An arginine on a loop is the landmark of this site on a bacterial HTH arsR-type domain-containing protein. Nearby lie a hydrophobic patch and several more positively charged side chains, and a 63-residue minibinder is modelled across them. Every structure and outcome here comes from computation, and none from measurement.

Target sequence: MSEITLKTDPPAVAGSQDDVCGTMCVDEARVRAVAGRMPTETAITRVTDIFKILADPTRARIVFALSQAELCVCDLASLVGISISAVSHQLRLLRSLGLVKFRKAGRLAYYTLSDEHVEELLGDALVHVEHLHIEA

Starting binder: SIFDDFGDDGPEMRVFQYATQKYMEENPGISKIEAEQIVFKMLIRMSDEELERLADEAEAAAQ

Predicted complex (target, then binder):
Amino acid sequence: MSEITLKTDPPAVAGSQDDVCGTMCVDEARVRAVAGRMPTETAITRVTDIFKILADPTRARIVFALSQAELCVCDLASLVGISISAVSHQLRLLRSLGLVKFRKAGRLAYYTLSDEHVEELLGDALVHVEHLHIEA
Amino acid sequence: SIFDDFGDDGPEMRVFQYATQKYMEENPGISKIEAEQIVFKMLIRMSDEELERLADEAEAAAQ
Repeated sequence: MSEITLKTDPPAVAGSQDDVCGTMCVDEARVRAVAGRMPTETAITRVTDIFKILADPTRARIVFALSQAELCVCDLASLVGISISAVSHQLRLLRSLGLVKFRKAGRLAYYTLSDEHVEELLGDALVHVEHLHIEA
Repeated sequence: SIFDDFGDDGPEMRVFQYATQKYMEENPGISKIEAEQIVFKMLIRMSDEELERLADEAEAAAQ
């Protein structure tokens, strides 16, 4: 009866146990196809910047309000329940990112969203959350 | 006009903040939210000459 010698490979085997997917798990054709469709690094960074802007509840409320109507800074402050200076700071940030624009009517500046795609993104997110007990 | 854009530390924001601070000093206990709404309505009704004098006052007070 032959002694079955164990394949006690070098300790390097212990190092590879953190590898949850070996080369046999990689579908190289599928990976190449997806790689050919990957956005640029710049496009990815821009996308994440948009989500970072909307991740703040106060900023999201301002963006939502502007998706519904053209508003001045004092209207937004009243709707959101924060100071005019706080809204003004947020509008400066949003404008520097190209997300809002304004027009003058006499002494007042009236703000709107400058990017309908951000409006649609927020609208889609709100539709999804209505299934989670949030009624419009 | 001082109401074009408050989004910066420019002259318009300085005038507004100056007027708001004076109003709050004269009305202890008022919230910043309420004071800013009152001051904004006051400033929108001022003549351009009155606003320019207020802006000069705000600049002088900053020194």

Each variant is compared with the parent sequence, meaning the best design so far. Residues numbered above 63 always belong to the target, and the others named here to the binder.

## Variant 1: Phe3 and Asp4

How do glutamine in place of Phe3 and methionine in place of Asp4 affect target recognition?

Prediction: Recognition looks essentially the same, so the parent sequence stays. Position 4 trades a salt bridge with the target's Lys104 for packing and a backbone hydrogen bond with the loop arginine, Arg107. Position 3 shifts from Arg107 to Lys104, so gains and losses may cancel.

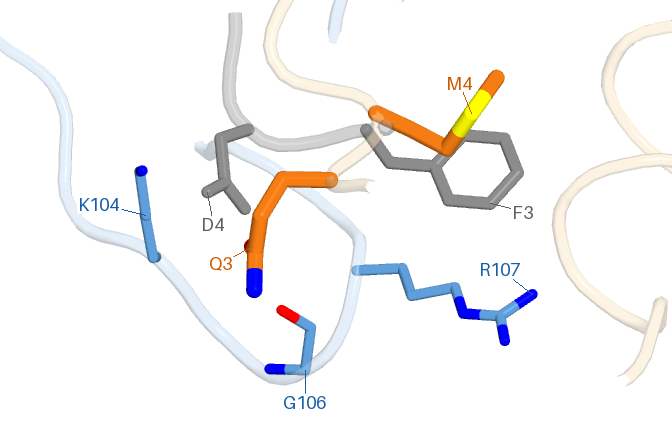
Glutamine in place of Phe3 and methionine in place of Asp4, with old side chains gray, new ones orange, and target Lys104, Gly106 and Arg107 blue. Throughout, dashed lines are the polar contacts of just the one model drawn; a bond that most other predictions lack is treated as absent in the text.

## Variant 2: Phe16 and Met46

Is glutamine in place of Phe16, with glycine in place of Met46, an improvement or a regression?

Prediction: A large regression, with no reliable pose. Phe16 rested against the target's Ile84, and Met46's backbone hydrogen-bonded to Arg107. Lost hydrophobic cover or a floppier loop could be responsible.

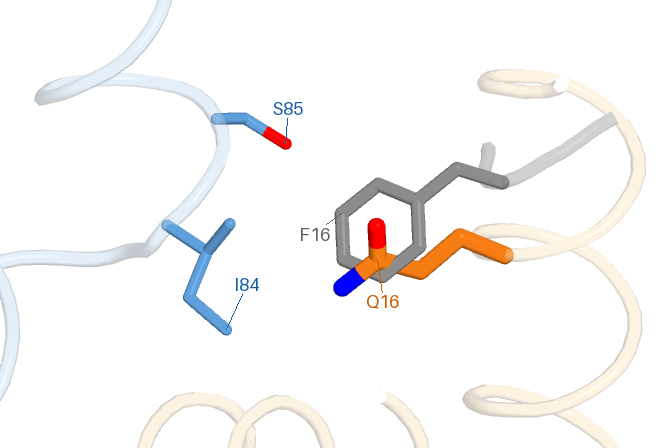
Glutamine in place of Phe16, beside target Ile84 and Ser85.

## Variant 3: Asp48

Would you expect serine in place of Asp48 to help the binder engage?

Prediction: No, it should hinder engagement severely. Asp48, in the third helix, formed a salt bridge with the target's Arg107. With neutral serine no convincing complex emerges, suggesting that the charge pair helps anchor the binder.

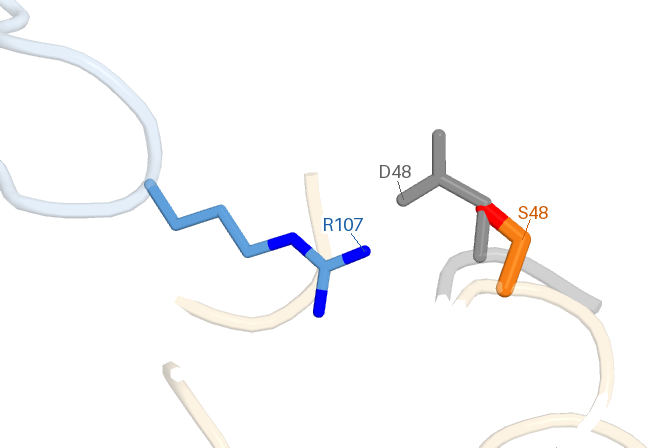
Serine in place of Asp48, beside target Arg107.

## Variant 4: Asp4 and Gly7

Do methionine in place of Asp4 and aspartate in place of Gly7 compromise modelled binding?

Prediction: No, they improve it, and both are carried forward. Met4 again exchanges the Lys104 salt bridge for packing and backbone pairing with the target's Arg107. Where Gly7 only grazed the surface, Asp7 forms a salt bridge with Arg92. An acid plausibly suits this positive region, though aspartate is never tested alone.

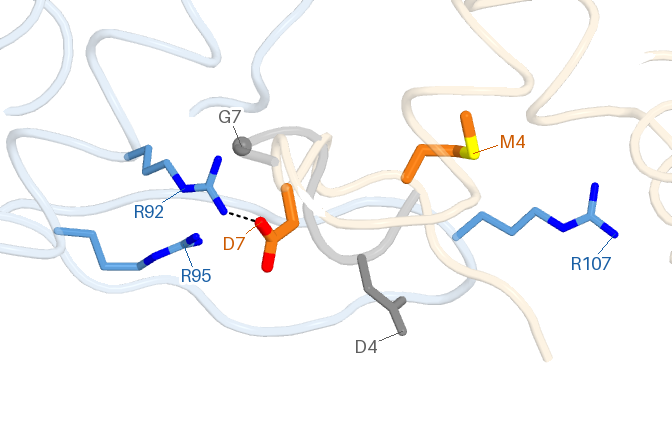
Methionine in place of Asp4 and aspartate in place of Gly7, with target Arg92, Arg95 and Arg107.

## Variant 5: Arg45

Is the binder improved by lysine in place of Arg45?

Prediction: It appears not; little changes, and the parent sequence stays. Both side chains are positive and only brush the target's Arg107 from the second helix, so little seems to be at stake.

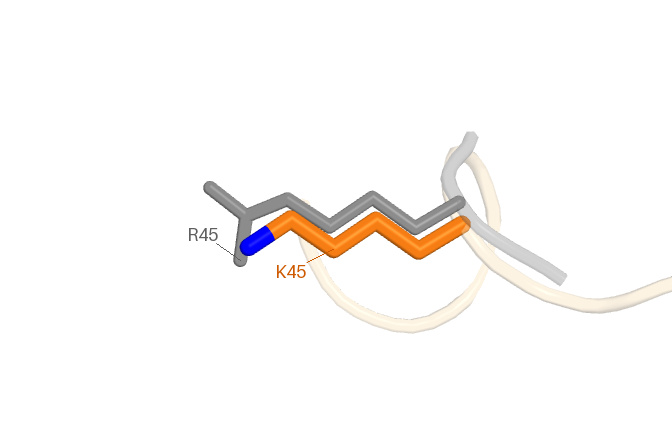
Lysine in place of Arg45, with no target residue close enough to show.

## Variant 6: Phe40 and Ser47

Do alanine in place of Phe40 and tyrosine in place of Ser47 weaken predicted binding?

Prediction: Yes, greatly, and the binder's placement becomes uncertain. From the second helix, Phe40 covered the target's Val73, Cys74, Ile84 and Leu108, a patch too broad for alanine. Ser47 hardly met the target, making Phe40's loss the likelier cause.

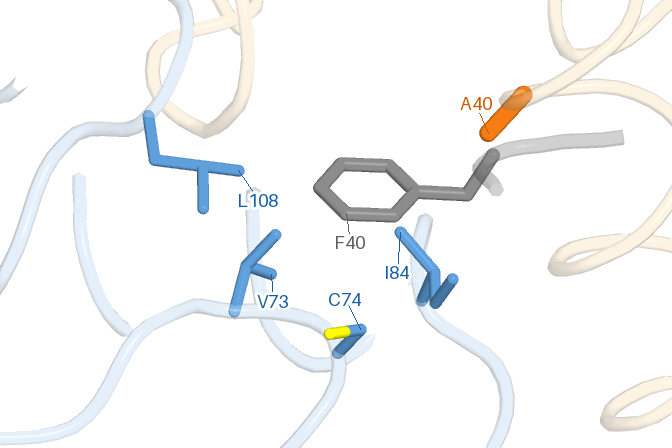
Alanine in place of Phe40, overlaid on the parent pose with target Val73, Cys74, Ile84 and Leu108.

## Variant 7: Asp8 and Phe16

What do tyrosine in place of Asp8 and histidine in place of Phe16 do to recognition?

Prediction: Recognition suffers badly, leaving no dependable pose. Tyrosine removes an acid that lay against the target's Arg92, while histidine offers Ile84 a more polar partner than phenylalanine. Either could be costly.

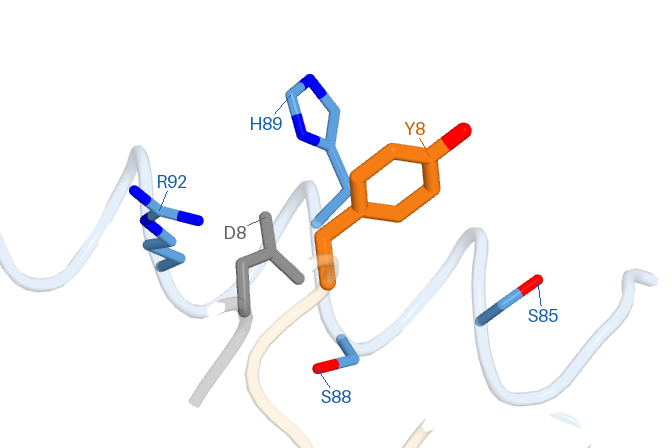
Tyrosine in place of Asp8, near target Ser88, His89 and Arg92.

## Variant 8: Glu36

Is lysine in place of Glu36 a step forward or back?

Prediction: A long step back, with no settled pose. Glu36, in the second helix, hydrogen-bonded to the backbone of the target's Ile84 and Ser85, and to Ser85's side chain. These residues begin a helix, where exposed amide groups welcome an acceptor, a role lysine's side chain cannot fill.

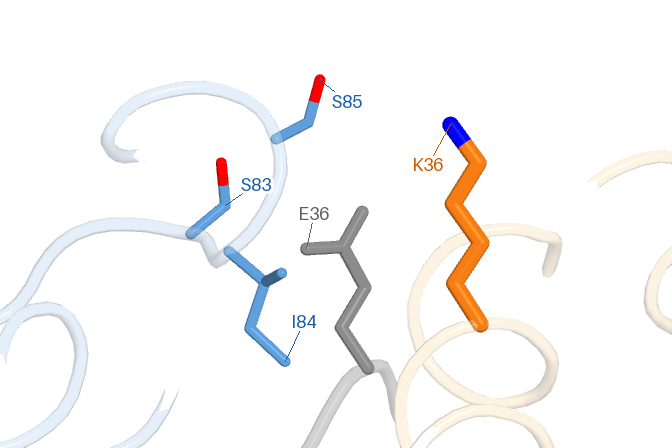
Lysine in place of Glu36, beside target Ser83, Ile84 and Ser85.

## Variant 9: Phe3 and Glu36

Should methionine in place of Phe3 and tryptophan in place of Glu36 help engagement?

Prediction: No, they should hinder it sharply, and no clear pose remains. In the parent sequence, Phe3 nestles among the target's Phe102, Lys104, Arg107 and Ala109. Methionine may fit there less well, and tryptophan, like lysine, cannot accept Glu36's hydrogen bonds.

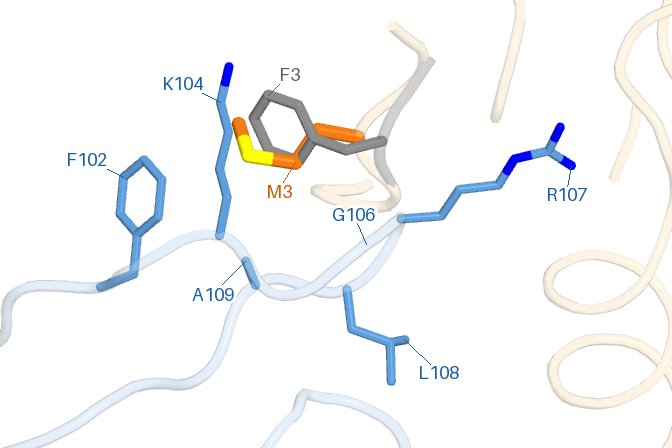
Methionine in place of Phe3, among target Phe102, Lys104, Arg107 and Ala109.

## Variant 10: Ile2 and Phe6

Do threonine in place of Ile2 and histidine in place of Phe6 compromise computed binding?

Prediction: Yes, severely, with no trustworthy pose. Ile2 only skimmed the target's Arg107, whereas Phe6 lay against Val73, Ile84 and Ser88. A polar ring on that largely hydrophobic surface is the more plausible problem.

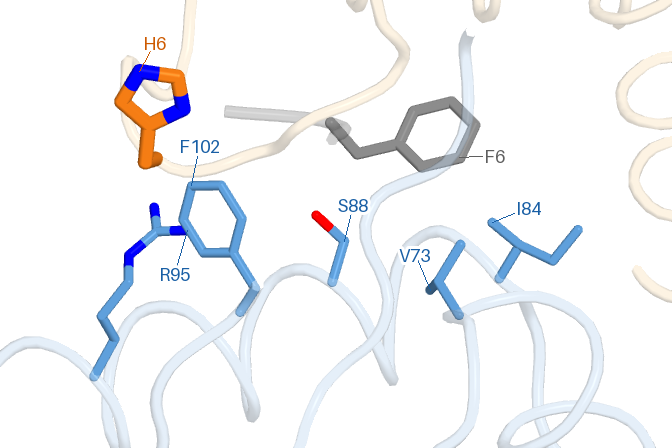
Histidine in place of Phe6, overlaid on the parent pose near target Val73, Ile84 and Ser88.

## Variant 11: Ile2

Is the binder improved by phenylalanine in place of Ile2?

Prediction: It appears so, and the edit is kept. Either residue only grazes the target's Arg107. Elsewhere, Gln37 gains a hydrogen bond to the target's Ser78, while Phe6 loses some packing and Asp9 its salt bridge with Arg92. These contacts don't readily explain the gain.

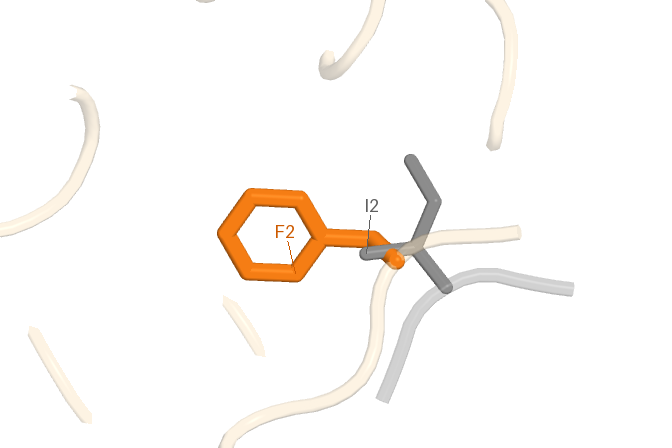
Phenylalanine in place of Ile2, with no target residue near enough to draw.

## Variant 12: Gln37 and Leu51

Do glutamate in place of Gln37 and methionine in place of Leu51 weaken expected binding?

Prediction: Yes, it weakens. Gln37 hydrogen-bonded to the target's Cys74 backbone and Ser78 and leaned on Ile84. Glutamate, lacking the amide's donor group, merely brushes Ile84. Methionine also loses most of Leu51's contact with Arg107, so either edit may contribute.

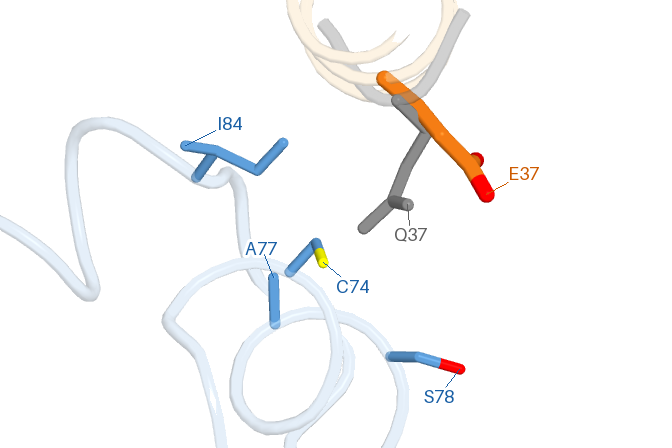
Glutamate in place of Gln37, near target Cys74, Ser78 and Ile84.

## Variant 13: Leu51

How does glutamine in place of Leu51 affect recognition?

Prediction: Recognition suffers. Leu51, in the third helix, sat against the target's Arg107, which glutamine scarcely reaches. Arginine has a hydrocarbon stem as well as a charge, and leucine may support it better.

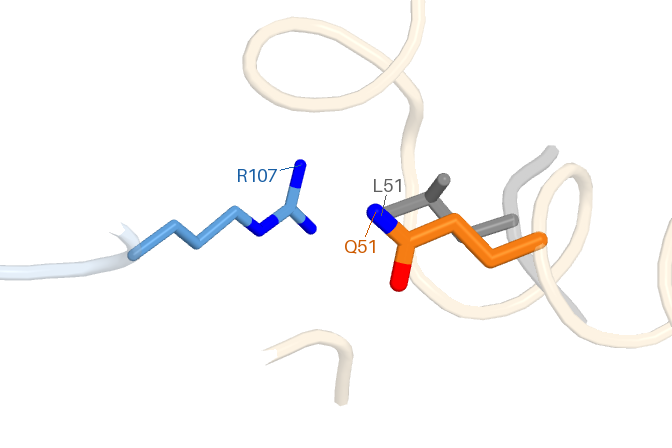
Glutamine in place of Leu51, beside target Arg107.

## Variant 14: Phe16 and Phe40

Is methionine in place of Phe16, with valine in place of Phe40, an improvement or a regression?

Prediction: A large regression. Met16 still meets the target's Ile84, but Val40 keeps only Cys74 and Ile84, losing Val73 and Leu108. Farther away, Asp5 loses its links to Arg95 and Tyr111. Incomplete cover of the patch is a likely cause, though methionine may share the blame.

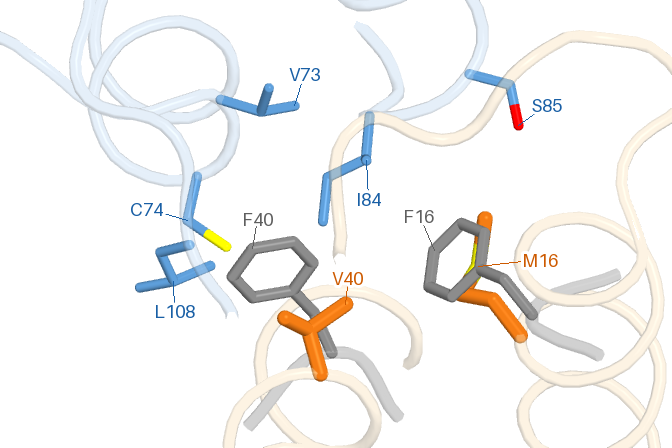
Methionine in place of Phe16 and valine in place of Phe40, with target Val73, Cys74, Ile84 and Leu108.

## Variant 15: Phe40 and Leu51

Would isoleucine in place of Phe40 and histidine in place of Leu51 help the binder engage?

Prediction: No, they should hinder it greatly, leaving the pose unresolved. Isoleucine is hydrophobic but probably cannot span the target's patch as Phe40's flat ring did. Histidine meanwhile replaces Arg107's leucine partner, so the effects cannot be separated.

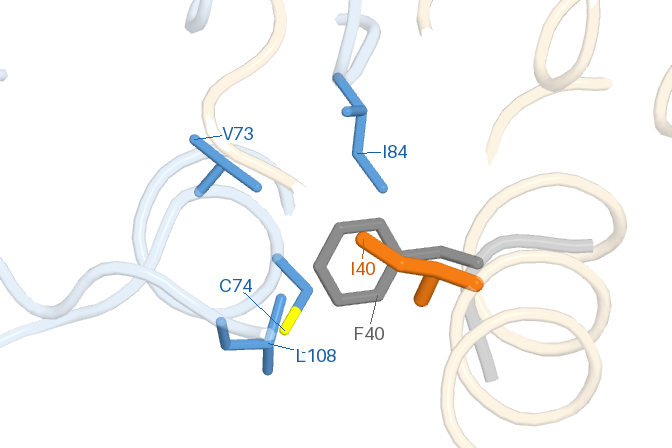
Isoleucine in place of Phe40, facing target Val73, Cys74, Ile84 and Leu108.

## Variant 16: Phe2 and Met4

Do leucine in place of Phe2 and lysine in place of Met4 compromise modelled binding?

Prediction: Yes, badly. Lys4 gives up Met4's backbone pairing with the target's Arg107 and lies against Phe102 and Lys104, where like charges probably repel. Neighbouring Phe3 loses much of its packing, and Leu2 lacks even Phe2's faint contact.

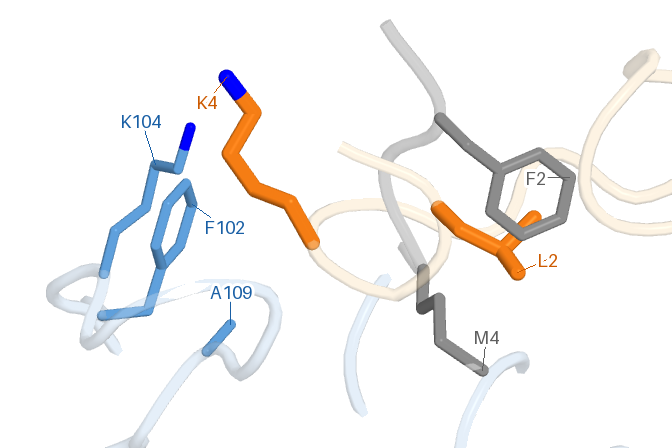
Leucine in place of Phe2 and lysine in place of Met4, with target Phe102, Lys104 and Ala109.

## Variant 17: Glu34 and Ile44

Is the binder improved by aspartate in place of Glu34 and leucine in place of Ile44?

Prediction: It appears so, and both edits join the parent sequence. Position 34 has no lasting target contact either way, and Leu44 keeps isoleucine's backbone hydrogen bond to Arg107 and contact with Leu108. Leucine may suit the second helix better, but the contacts leave the gain unexplained.

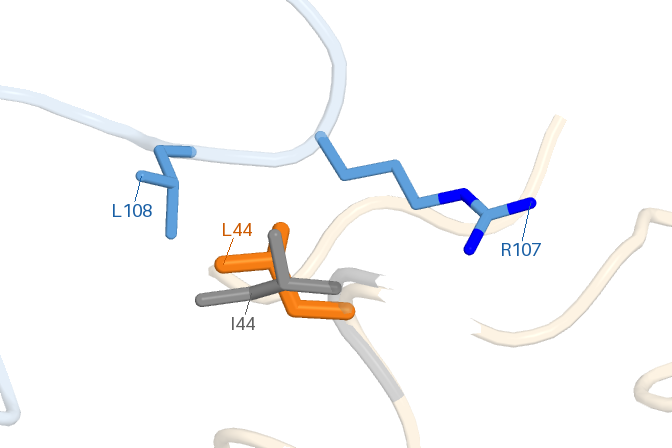
Leucine in place of Ile44, beside target Arg107 and Leu108.

## Variant 18: Phe6 and Ile33

Do tryptophan in place of Phe6 and leucine in place of Ile33 weaken predicted binding?

Prediction: Yes, by a wide margin. Leu33 keeps isoleucine's contacts with the target's Ile82 and Ser83, but Trp6 trades packing against Ile84 for a backbone hydrogen bond to Ser88. Gln37 also slips off Ile84, and Glu36 loses its bond to Ser85's backbone, hinting that one or both edits disturb the fit.

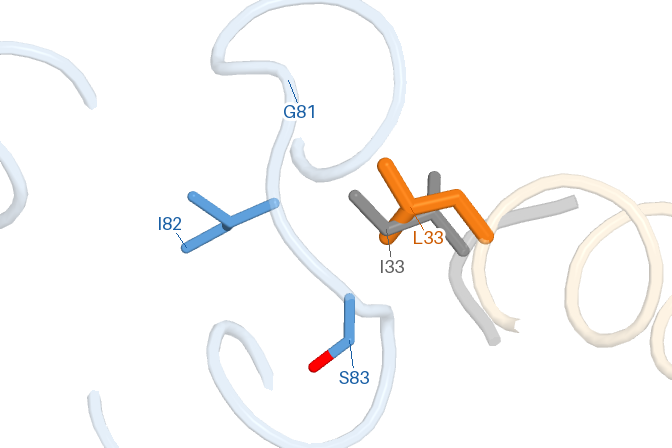
Leucine in place of Ile33, beside target Gly81, Ile82 and Ser83.

## What this target wants

The best design is variant 17, predicted to be far better than the start. It carries the edits to Phe2, Met4, Asp7, Asp34 and Leu44.

Final binder: SFFMDFDDDGPEMRVFQYATQKYMEENPGISKIDAEQIVFKMLLRMSDEELERLADEAEAAAQ

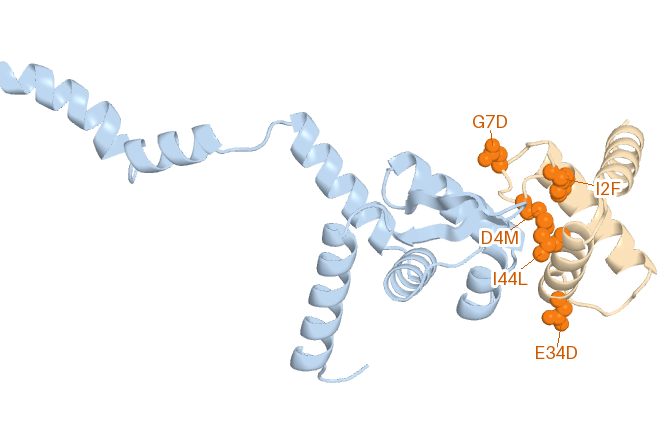
The final complex, with the target pale blue, the binder pale orange and the changed side chains as orange spheres.

The predictions favor phenylalanine at binder position 40 across the target's hydrophobic patch, with Phe6 and Phe16 flanking Ile84, although these positions were only edited alongside others. Beside them, they favor Glu36 accepting hydrogen bonds from the start of the target's helix, and probably Gln37 bonding to Cys74's backbone.

Around the target's Arg107, they favor an acid at 48, leucine at 51, Phe3's packing, and backbone hydrogen bonds from Met4 and the end of the second helix. In the binder's opening loop, Asp5 and Asp7 end up paired with the target's Arg95, and Asp8 with Arg92.

The same predictions argue against shrinking Phe40, making the aromatic positions polar, removing the acids at 36 or 48, or placing a positive charge beside the target's Lys104.